Substitutions in an antibody Fv directed at a bacterial DUF433 domain-containing protein

The site on this DUF433 domain-containing protein poses a problem of mixed chemistry. Its helices and loops place leucines and aromatic rings beside charges of both signs, so a binder must cover nonpolar surface without stranding the polar groups nearby. All structures and outcomes here come from computation, not from an assay.

Target sequence: MERTKVKQRHPLIVKRRDICGGRPTIAGTRIKVSQIVLEYEHLGWTPDEIVRAHPHLTLSQIHAALAYYYDHPEEINEEMRESEELVESLKGEYAKRPTAEAV

Starting Fv: VH: QVQLVQSGAEVKKPGASVKVSCKASGYTKNILSMNWVRQAPGQGLEWIGWILPGSDMTKYNEKFKGRVTMTRDTSISTAYMELSRLRSDDTAVYYCATHSVKDLFSLGYWGQGTLVTVSS VL: DIQMTQSPSSLSASVGDRVTITCKASQNVFDYLAWFQQKPGKAPKALIYSASRLQSGVPSRFSGSGSGTDFTLTISSLQPEDFATYYCQQHRNGRVTFGQGTKLEIK

Backbone model:
């Protein structure tokens, strides 16, 4: 009798066809794993800074997204390379200051 | 396509500050960050930091923290890098650079460079 | 802090030669690696992004390979205009580090 390996390797990460085109997201939210990876790996934000930018998320959820990424880096990296929507999302997240025009 | 045009060469004395500008044109709405990179004579490339074009958020190389300030004026699509308390080893060509449209984090577009000379 | 070490620091080659330049990261940078060409008095020019993807307008004799920590730039048949200094660059964790450069000279 073989114990199932833990099918819940990433229990906080879901792929739902009606959310972000089925891309990996944090369960119960519309926040893509790729967005967290962009903030952490490419903008260099700490988990605390990411939580401040997403006040409805916990540190546990942030680390869960990163854990999914390190198990599936090719999937998420390709998503980021093709996503103009990710760029727009970051501009919206970080355009809280009164000055509007991009350089 | 993005074009980056930088301000002209500067000559400064030790202890002064310099502010280099970088004006962007073309498909600027897709710029994620504006990076600054310098190159001392006969030396390699050294990253100074970046600023996000839609905000004041910055990331600096630790070597330059406390001496560098990056700002922007979105009304004229211009980014600035100011380096203070200049020393002779700050003599370099200073470049602005931004990503290509195919890889958001690769520095595909570069300004022409601004020579900053620090001498007594 | 991620260091990038290029090898060799310089080399001499003849037109038509196959040239290989390597770049080693001090820790995993996935495929967050680019290659640049720089000629004297000019800004760097992007050649390769995402470790192996050719920048638009770059001749197909240039290719990149590798992931993680070990990366290679190859020029399959060297042309006169390829004599320049080449840099690798990583961009993990929002920070950029360049290799020290490889000067390719005509022989």
């Amino acid at each position: 009798m073989e114990r199932t390996k833990v099918k819940q390797r990433h229990p906080l990460i879901v792929k739902r066809r009606d959310i972000c085109g089925g891309r990996p997201t944090i369960a119960g939210t519309r926040i893509k794993v790729s967005q967290i990876v962009l903030e952490y790996e490419h903008l260099g934000w700490t988990p605390d800074e990411i939580v401040r930018a997403h006040p409805h998320l916990t540190l546990s959820q942030i680390h869960a997204a990163l854990a999914y990424y390190y198990d599936h880096p090719e999937e998420i990296n390709e998503e980021m390379r093709e996503s103009e929507e990710l760029v727009e999302s970051l501009k919206g997240e970080y355009a809280k200051r009164p000055t509007a025009e991009a350089v | 396509q993005v074009q980056l045009v930088q301000s002209g060469a500067e000559v400064k004395k030790p202890g002064a500050s310099v502010k280099v500008s970088c004006k962007a044109s073309g498909y600027t709405k897709n710029i994620l960050s504006m990076n600054w990179v310098r190159q001392a004579p006969g030396q390699g490339l050294e990253w100074i930091g970046w600023i996000l074009p839609g905000s004041d958020m910055t990331k600096y190389n630790e070597k330059f923290k406390g001496r560098v300030t990056m700002t922007r004026d979105t009304s004229i699509s211009t980014a600035y890098m100011e380096l203070s308390r200049l020393r002779s080893d700050d003599t370099a060509v200073y470049y602005c650079a931004t990503h290509s449209v195919k890889d958001l984090f690769s520095l595909g577009y570069w300004g022409q460079g601004t020579l900053v000379t620090v001498s007594s | 802090d991620i260091q990038m070490t290029q090898s060799p620091s310089s080399l001499s080659a003849s037109v038509g030669d196959r040239v290989t330049i390597t770049c080693k990261a001090s820790q995993n940078v996935f495929d967050y690696l680019a290659w640049f060409q720089q000629k004297p008095g000019k800004a760097p020019k992007a050649l390769i992004y995402s470790a192996s993807r050719l920048q638009s307008g770059v001749p197909s004799r240039f290719s990149g390979s590798g992931s993680g920590t070990d990366f290679t730039l190859t020029i399959s048949s060297l042309q006169p205009e390829d004599f320049a200094t080449y840099y690798c660059q990583q961009h993990r964790n929002g920070r950029v580090t360049f290799g020290q450069g490889t000067k390719l000279e005509i022989k």

Binder residues carry the prefix VH or VL, and numbering runs sequentially along each chain rather than by an antibody convention. Each trial modifies the current lead, initially the starting Fv.

Trial 1. Predicted affinity after VH G54L, VL F30M and VL G94W stands below that of the current lead. VH L54 rests against target K91 and Y94, where glycine made only glancing contact, and VL M30 trades target Y70 for Y69 and P73. VL W94, in CDR-L3, keeps the main-chain hydrogen bond to target E41 and adds packing on H42, L43 and G44. The pose shifts, suggesting that the added bulk comes at a cost to the overall fit.

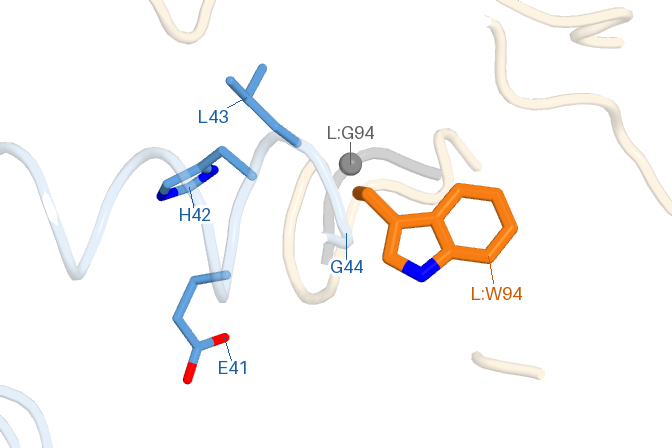
VL G94W beside target E41, H42, L43 and G44, with the old side chain gray, the new one orange and target residues blue. Here and below, any dashes link polar atoms that lie close in one sampled model; the text follows the consensus of the predictions, so the two can differ.

Trial 2. For VH K29R, VL D31G and VL G94E, the computed call is far worse, and no reliable complex emerges. In the lead, the VH K29 backbone bonds to target K91 and VL D31 forms a salt bridge with target R81. Glycine cannot make that bridge, and VL E94 would put an acid near target E41. Either could contribute.

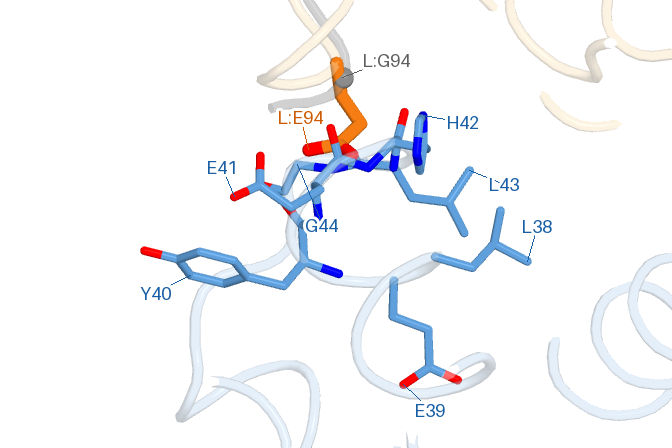
VL G94E overlaid on the parent pose, with target L38 through G44.

Trial 3. With VH M57L and VL G94N, predicted binding is sharply down, and the model cannot place the Fv with confidence. Branched leucine may fit target W45 less well than the flexible methionine it replaces. Asparagine adds a side chain where the VL backbone meets that of target E41.

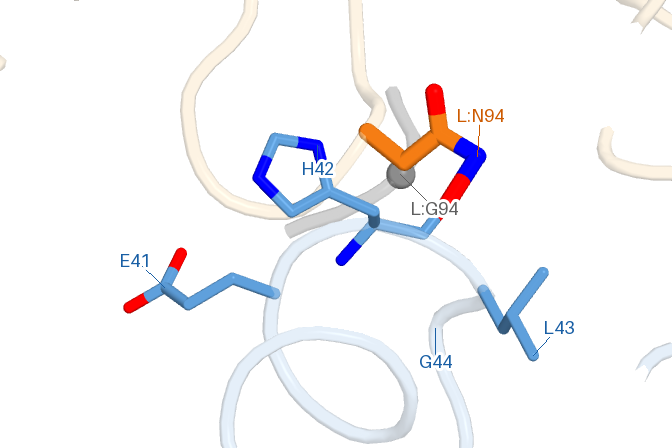
VL G94N with target E41, H42, L43 and G44.

Trial 4. Modeling suggests that, upon VH T28N, N30Y and S55W, the binder loses affinity. VH position 28 stays clear of the target, and position 30 still only grazes target V87 and K91. VH S55 lay against target Y94, whereas tryptophan spreads over E93 through R97 and hydrogen-bonds to the Y94 backbone. These richer contacts do not explain the loss.

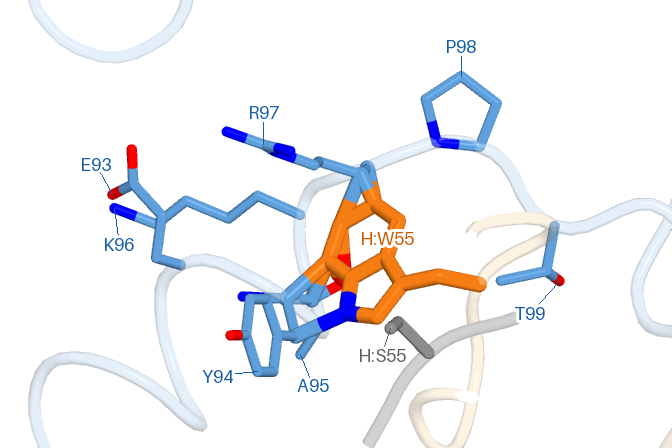
VH S55W with target E93 through T99.

Trial 5. Expected affinity after VL Y32F and L33V is about level with that of the current lead, which stays in place. Without its hydroxyl, VL residue 32 loses the hydrogen bond to target Y69 but packs on both Y69 and E41. VL residue 33 has no lasting contact in either form. The pose moves, and VH F105 exchanges target L38 for R81. The hydroxyl appears dispensable when the ring remains.

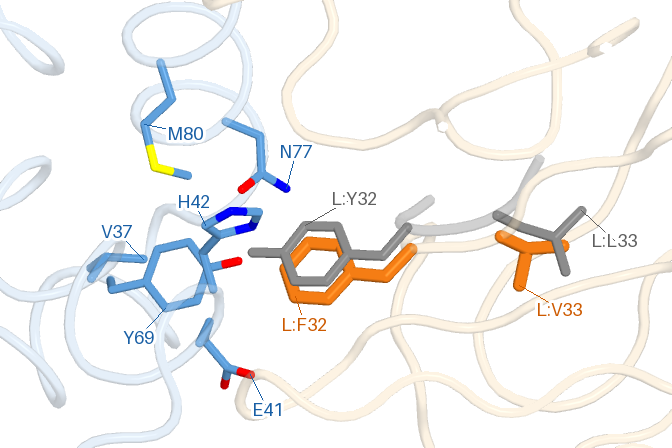
VL Y32F and L33V with target E41, H42 and Y69.

Trial 6. VH N30W, VH L32I and VL G94N draw a far worse prediction, with no dependable binding geometry. Tryptophan enlarges a VH position at the rim, and isoleucine reshapes the side chain that sat on target L90. VL G94N is shared with trial 3, which casts suspicion on it without isolating it.

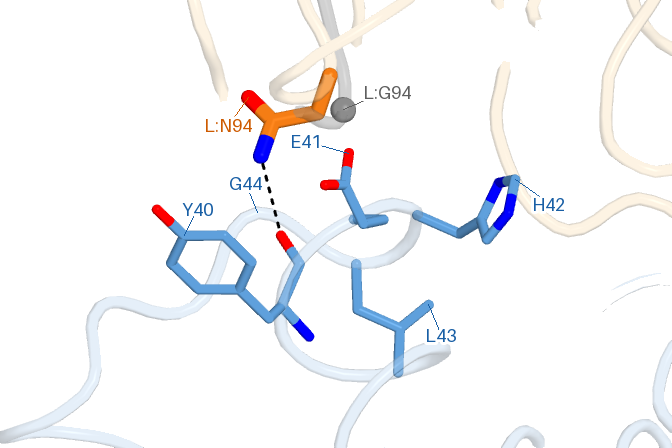
VL G94N with target Y40 through G44.

Trial 7. The prediction for VL R92W and G94H is that binding falls steeply, and no pose is well supported. In the lead, VL R92 lies along target E41 and pairs with its carboxylate, while the VL G94 backbone bonds to the same residue. Tryptophan cannot supply the charge, and histidine may crowd the main-chain approach.

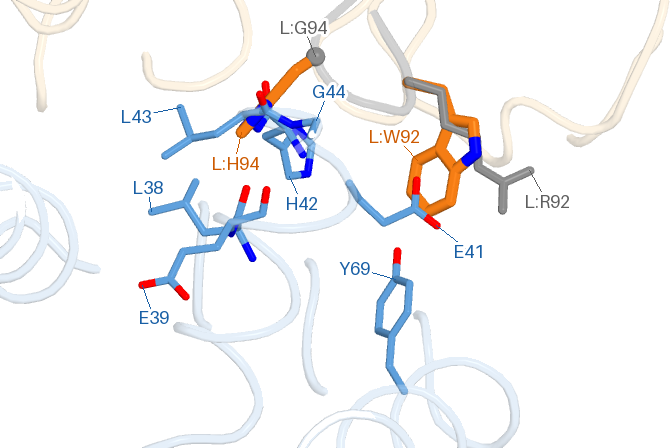
VL R92W and G94H overlaid on the parent pose, near target E41, H42 and Y69.

Trial 8. Upon VL R53P and G94S, the modeled binder loses much of its affinity and has no convincing placement. VL R53, in CDR-L2, formed a salt bridge with target E78 and packed on R81 despite their like charges. Proline removes that bridge and constrains the backbone, so the result cannot show whether even a small serine is harmful at VL position 94.

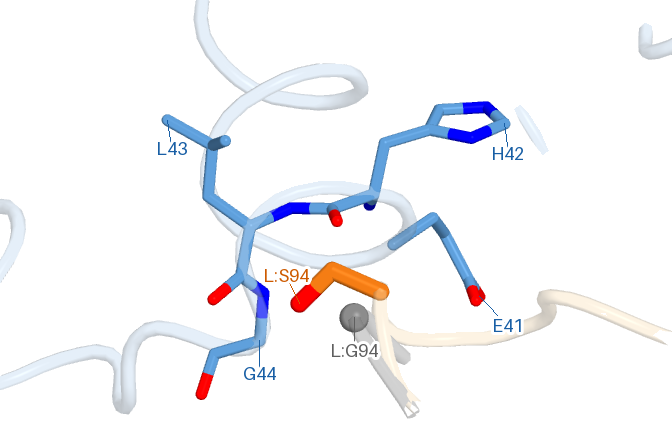
VL G94S overlaid on the parent pose, with target E41 through G44.

Trial 9. Computed affinity after VH I31L and G54E roughly matches that of the current lead, and neither is adopted. VH residue 31 loses its faint contact with target K91, while VH E54 packs on that lysine without forming a salt bridge. VH M57 gains target Y94, and VH F105 loses target L38. These small changes may offset one another.

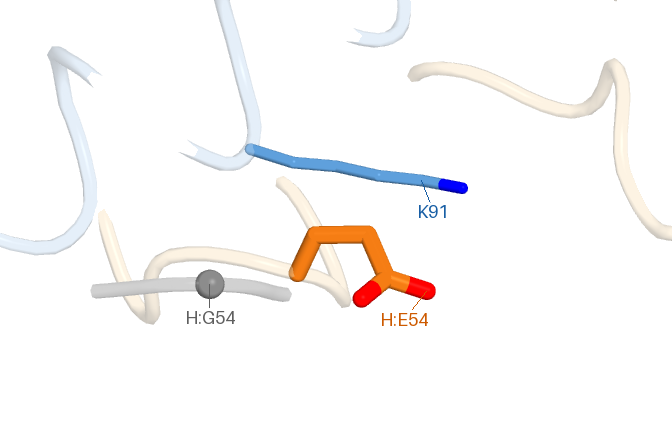
VH G54E with target K91.

Trial 10. For VH K59N, VH F105I and VL Y32N, the predicted call is much worse, and the docking becomes uncertain. VH K59 had hydrogen-bonded to the target G44 backbone, VH F105 had covered target L38 and H42, and VL Y32 had engaged target E41 and Y69. Shortening the lysine and removing both rings plausibly withdraws too much support at once.

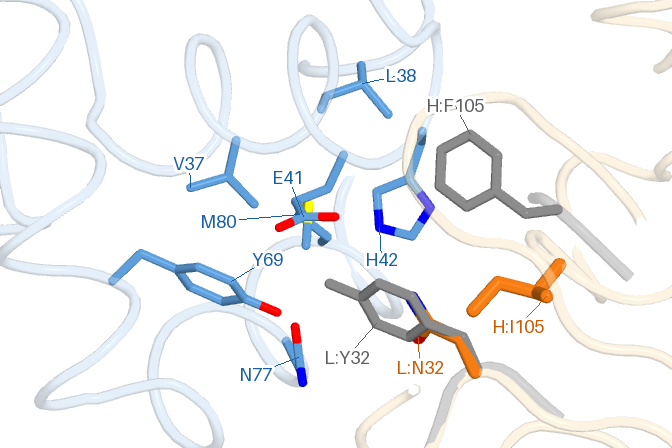
VL Y32N and VH F105I overlaid on the parent pose, near target L38, E41, H42 and Y69.

Trial 11. With VH P53L, VL F30G and VL R92P, predicted binding is down. VH position 53 stays out of contact. VL G30 gives up the packing on target Y70, and VL P92 only brushes target E41, where arginine made a salt bridge. The pose shifts and VH L104 reaches target L38, apparently too little to compensate.

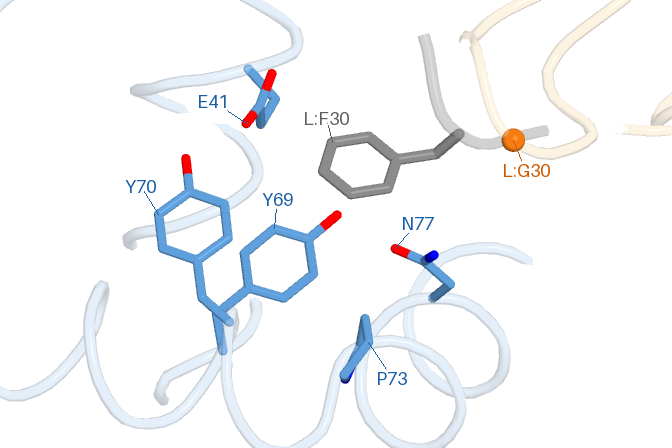
VL F30G with target Y69, Y70 and P73.

Trial 12. Modeling suggests that, upon VH M57E, VL F30I and VL Y32F, the binder gains affinity, and this variant becomes the current lead. VH E57 still packs on target W45 but now hydrogen-bonds to it, and engages target R97 through a salt bridge and a bond to its backbone. VL I30 keeps target Y70, and VL F32 packs on target E41 and H42.

In the shifted pose, the VH T28 and K102 backbones bond to target K91 and R81 respectively, VH L32 reaches target V87, and VL S50 loses its bond to target R81. The glutamate's new polar partners offer a likely explanation, although no variant tests it alone.

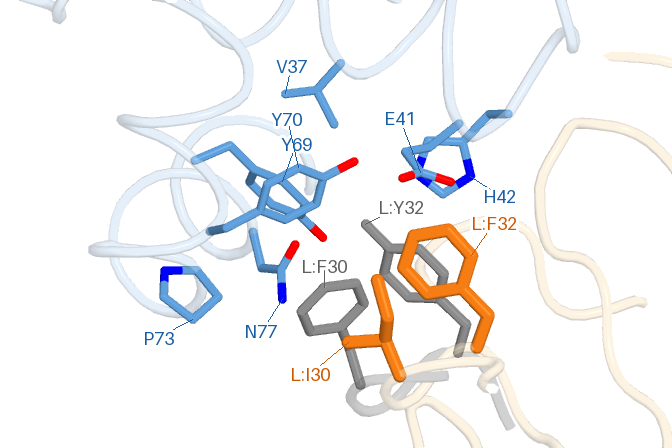
VL F30I and Y32F with target E41, H42, Y69 and Y70.

Trial 13. Predicted affinity after VL D31T and L33V stands above that of the current lead, and both are carried forward. VL D31 no longer bridges to target R81 in this lead, and like the threonine replacing it only skims target N77. VL residue 33 remains out of contact. VL R92 gains a hydrogen bond to target Y70, while VH T28 loses its bond to target K91. The benefit may be indirect, through the shape of CDR-L1.

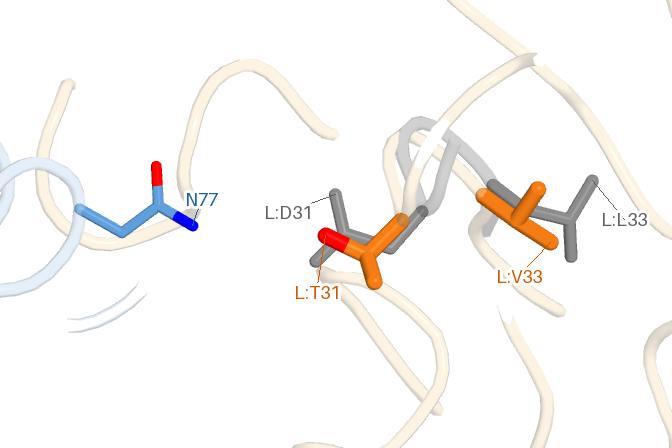
VL D31T and L33V with target N77.

Trial 14. For VH H99G, VH F105L and VL V96Y, the computed call is better, and all three enter the lead. VH position 99 and VL position 96 make no sustained target contact before or after. VH F105 touched target L38, H42 and M80, whereas leucine retains only H42.

Elsewhere, main-chain hydrogen bonds form between VH G54 and target G92 and between VL G94 and target H42, and VH S55 settles on target A95. VL F32 loses target Y69, and VL R92 loses its bond to target Y70. Repacking within the Fv may let its loops seat more closely.

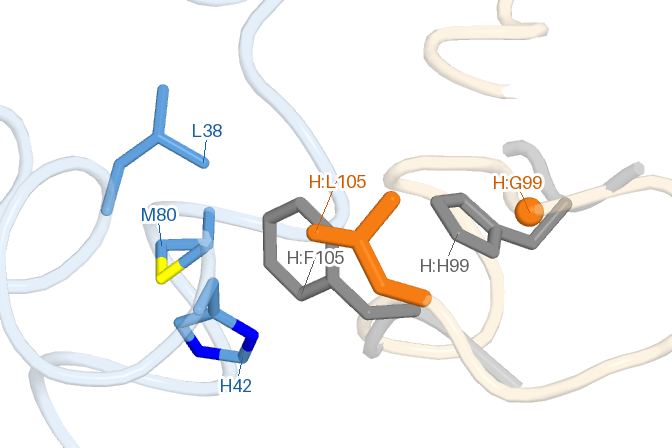
VH H99G and F105L with target L38, H42 and M80.

Trial 15. With VH S55R and VL G94Y, predicted binding is far down. VH R55 leaves target A95 to pack on W45 and L90, bonding to the L90 backbone. VL Y94 packs on target G44 but loses the main-chain bond to H42. The bond from VH G54 to target G92 also disappears, as does the packing of VL F32 and R92 on target E41. New contacts, including a hydrogen bond from VH Y27 to target E84, seem a poor exchange for that close approach.

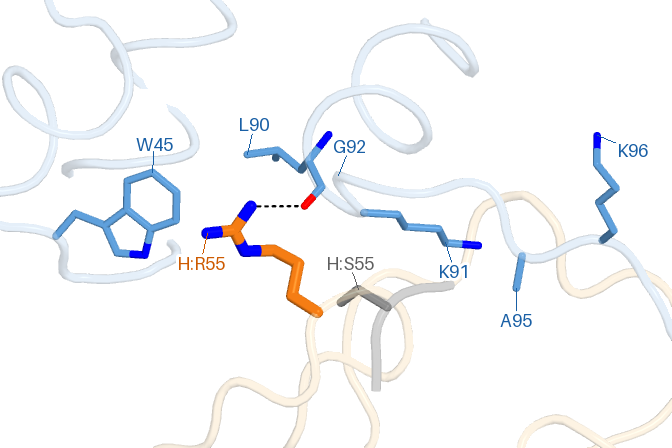
VH S55R with target W45, L90 and A95.

Trial 16. Upon VH L32V, VH L52D and VL S50G, modeling indicates a large loss of affinity and yields no trustworthy pose. VH L32 packed on target L38 and L90, and VH L52 on target L43, while VL S50 made only slight contact with target N77. Valine shortens one nonpolar contact and aspartate brings charge to another, both plausible liabilities.

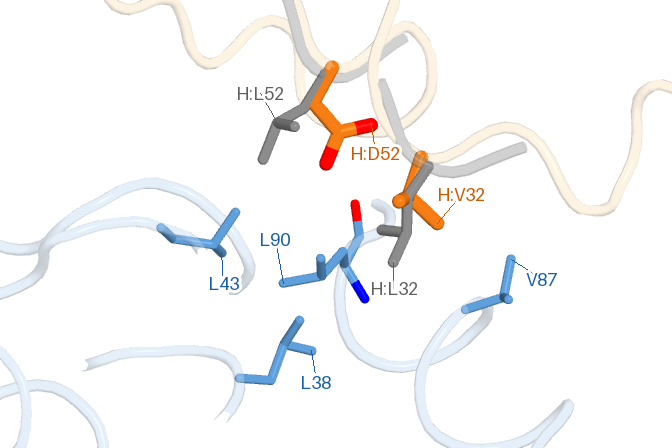
VH L32V and L52D overlaid on the parent pose, with target L38, L43, V87 and L90.

The best design overall is the lead from trial 14, which is predicted to bind far better than the starting Fv and has a confidently modeled interface. It carries VH M57E, H99G and F105L with VL F30I, D31T, Y32F, L33V and V96Y.

Final Fv: VH: QVQLVQSGAEVKKPGASVKVSCKASGYTKNILSMNWVRQAPGQGLEWIGWILPGSDETKYNEKFKGRVTMTRDTSISTAYMELSRLRSDDTAVYYCATGSVKDLLSLGYWGQGTLVTVSS VL: DIQMTQSPSSLSASVGDRVTITCKASQNVITFVAWFQQKPGKAPKALIYSASRLQSGVPSRFSGSGSGTDFTLTISSLQPEDFATYYCQQHRNGRYTFGQGTKLEIK

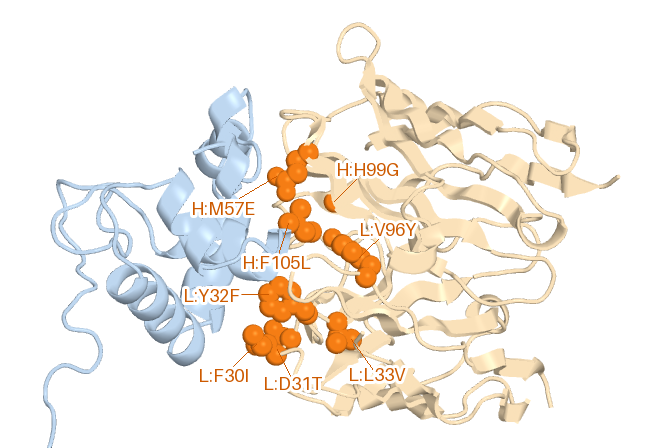
The final complex, with the target pale blue, the binder pale orange and side chains that differ from the start as orange spheres.

The predictions favor a binder that surrounds target E41 and H42 with arginine at VL 92, hydrogen bonds from VL N93, an aromatic ring at VL 32 and leucine at VH 105. They favor nonpolar cover for the target leucines, with VH L32 on L38 and L90 and VH W50 and L52 on L43, and a hydrophobic side chain at VL 30 for target Y70. Charge is best placed where it has a partner: VH E57 with target R97, VH K29 with target E84, and VL R53 with target E78.

They also favor glycine at VL 94, whose backbone meets the target's directly. Every variant replacing it fares worse, although each carries other substitutions too. With the same caveat, the predictions argue against bulk at VH 55, acid at VH 52, loss of either VL arginine, and enlarging side chains merely to add contacts.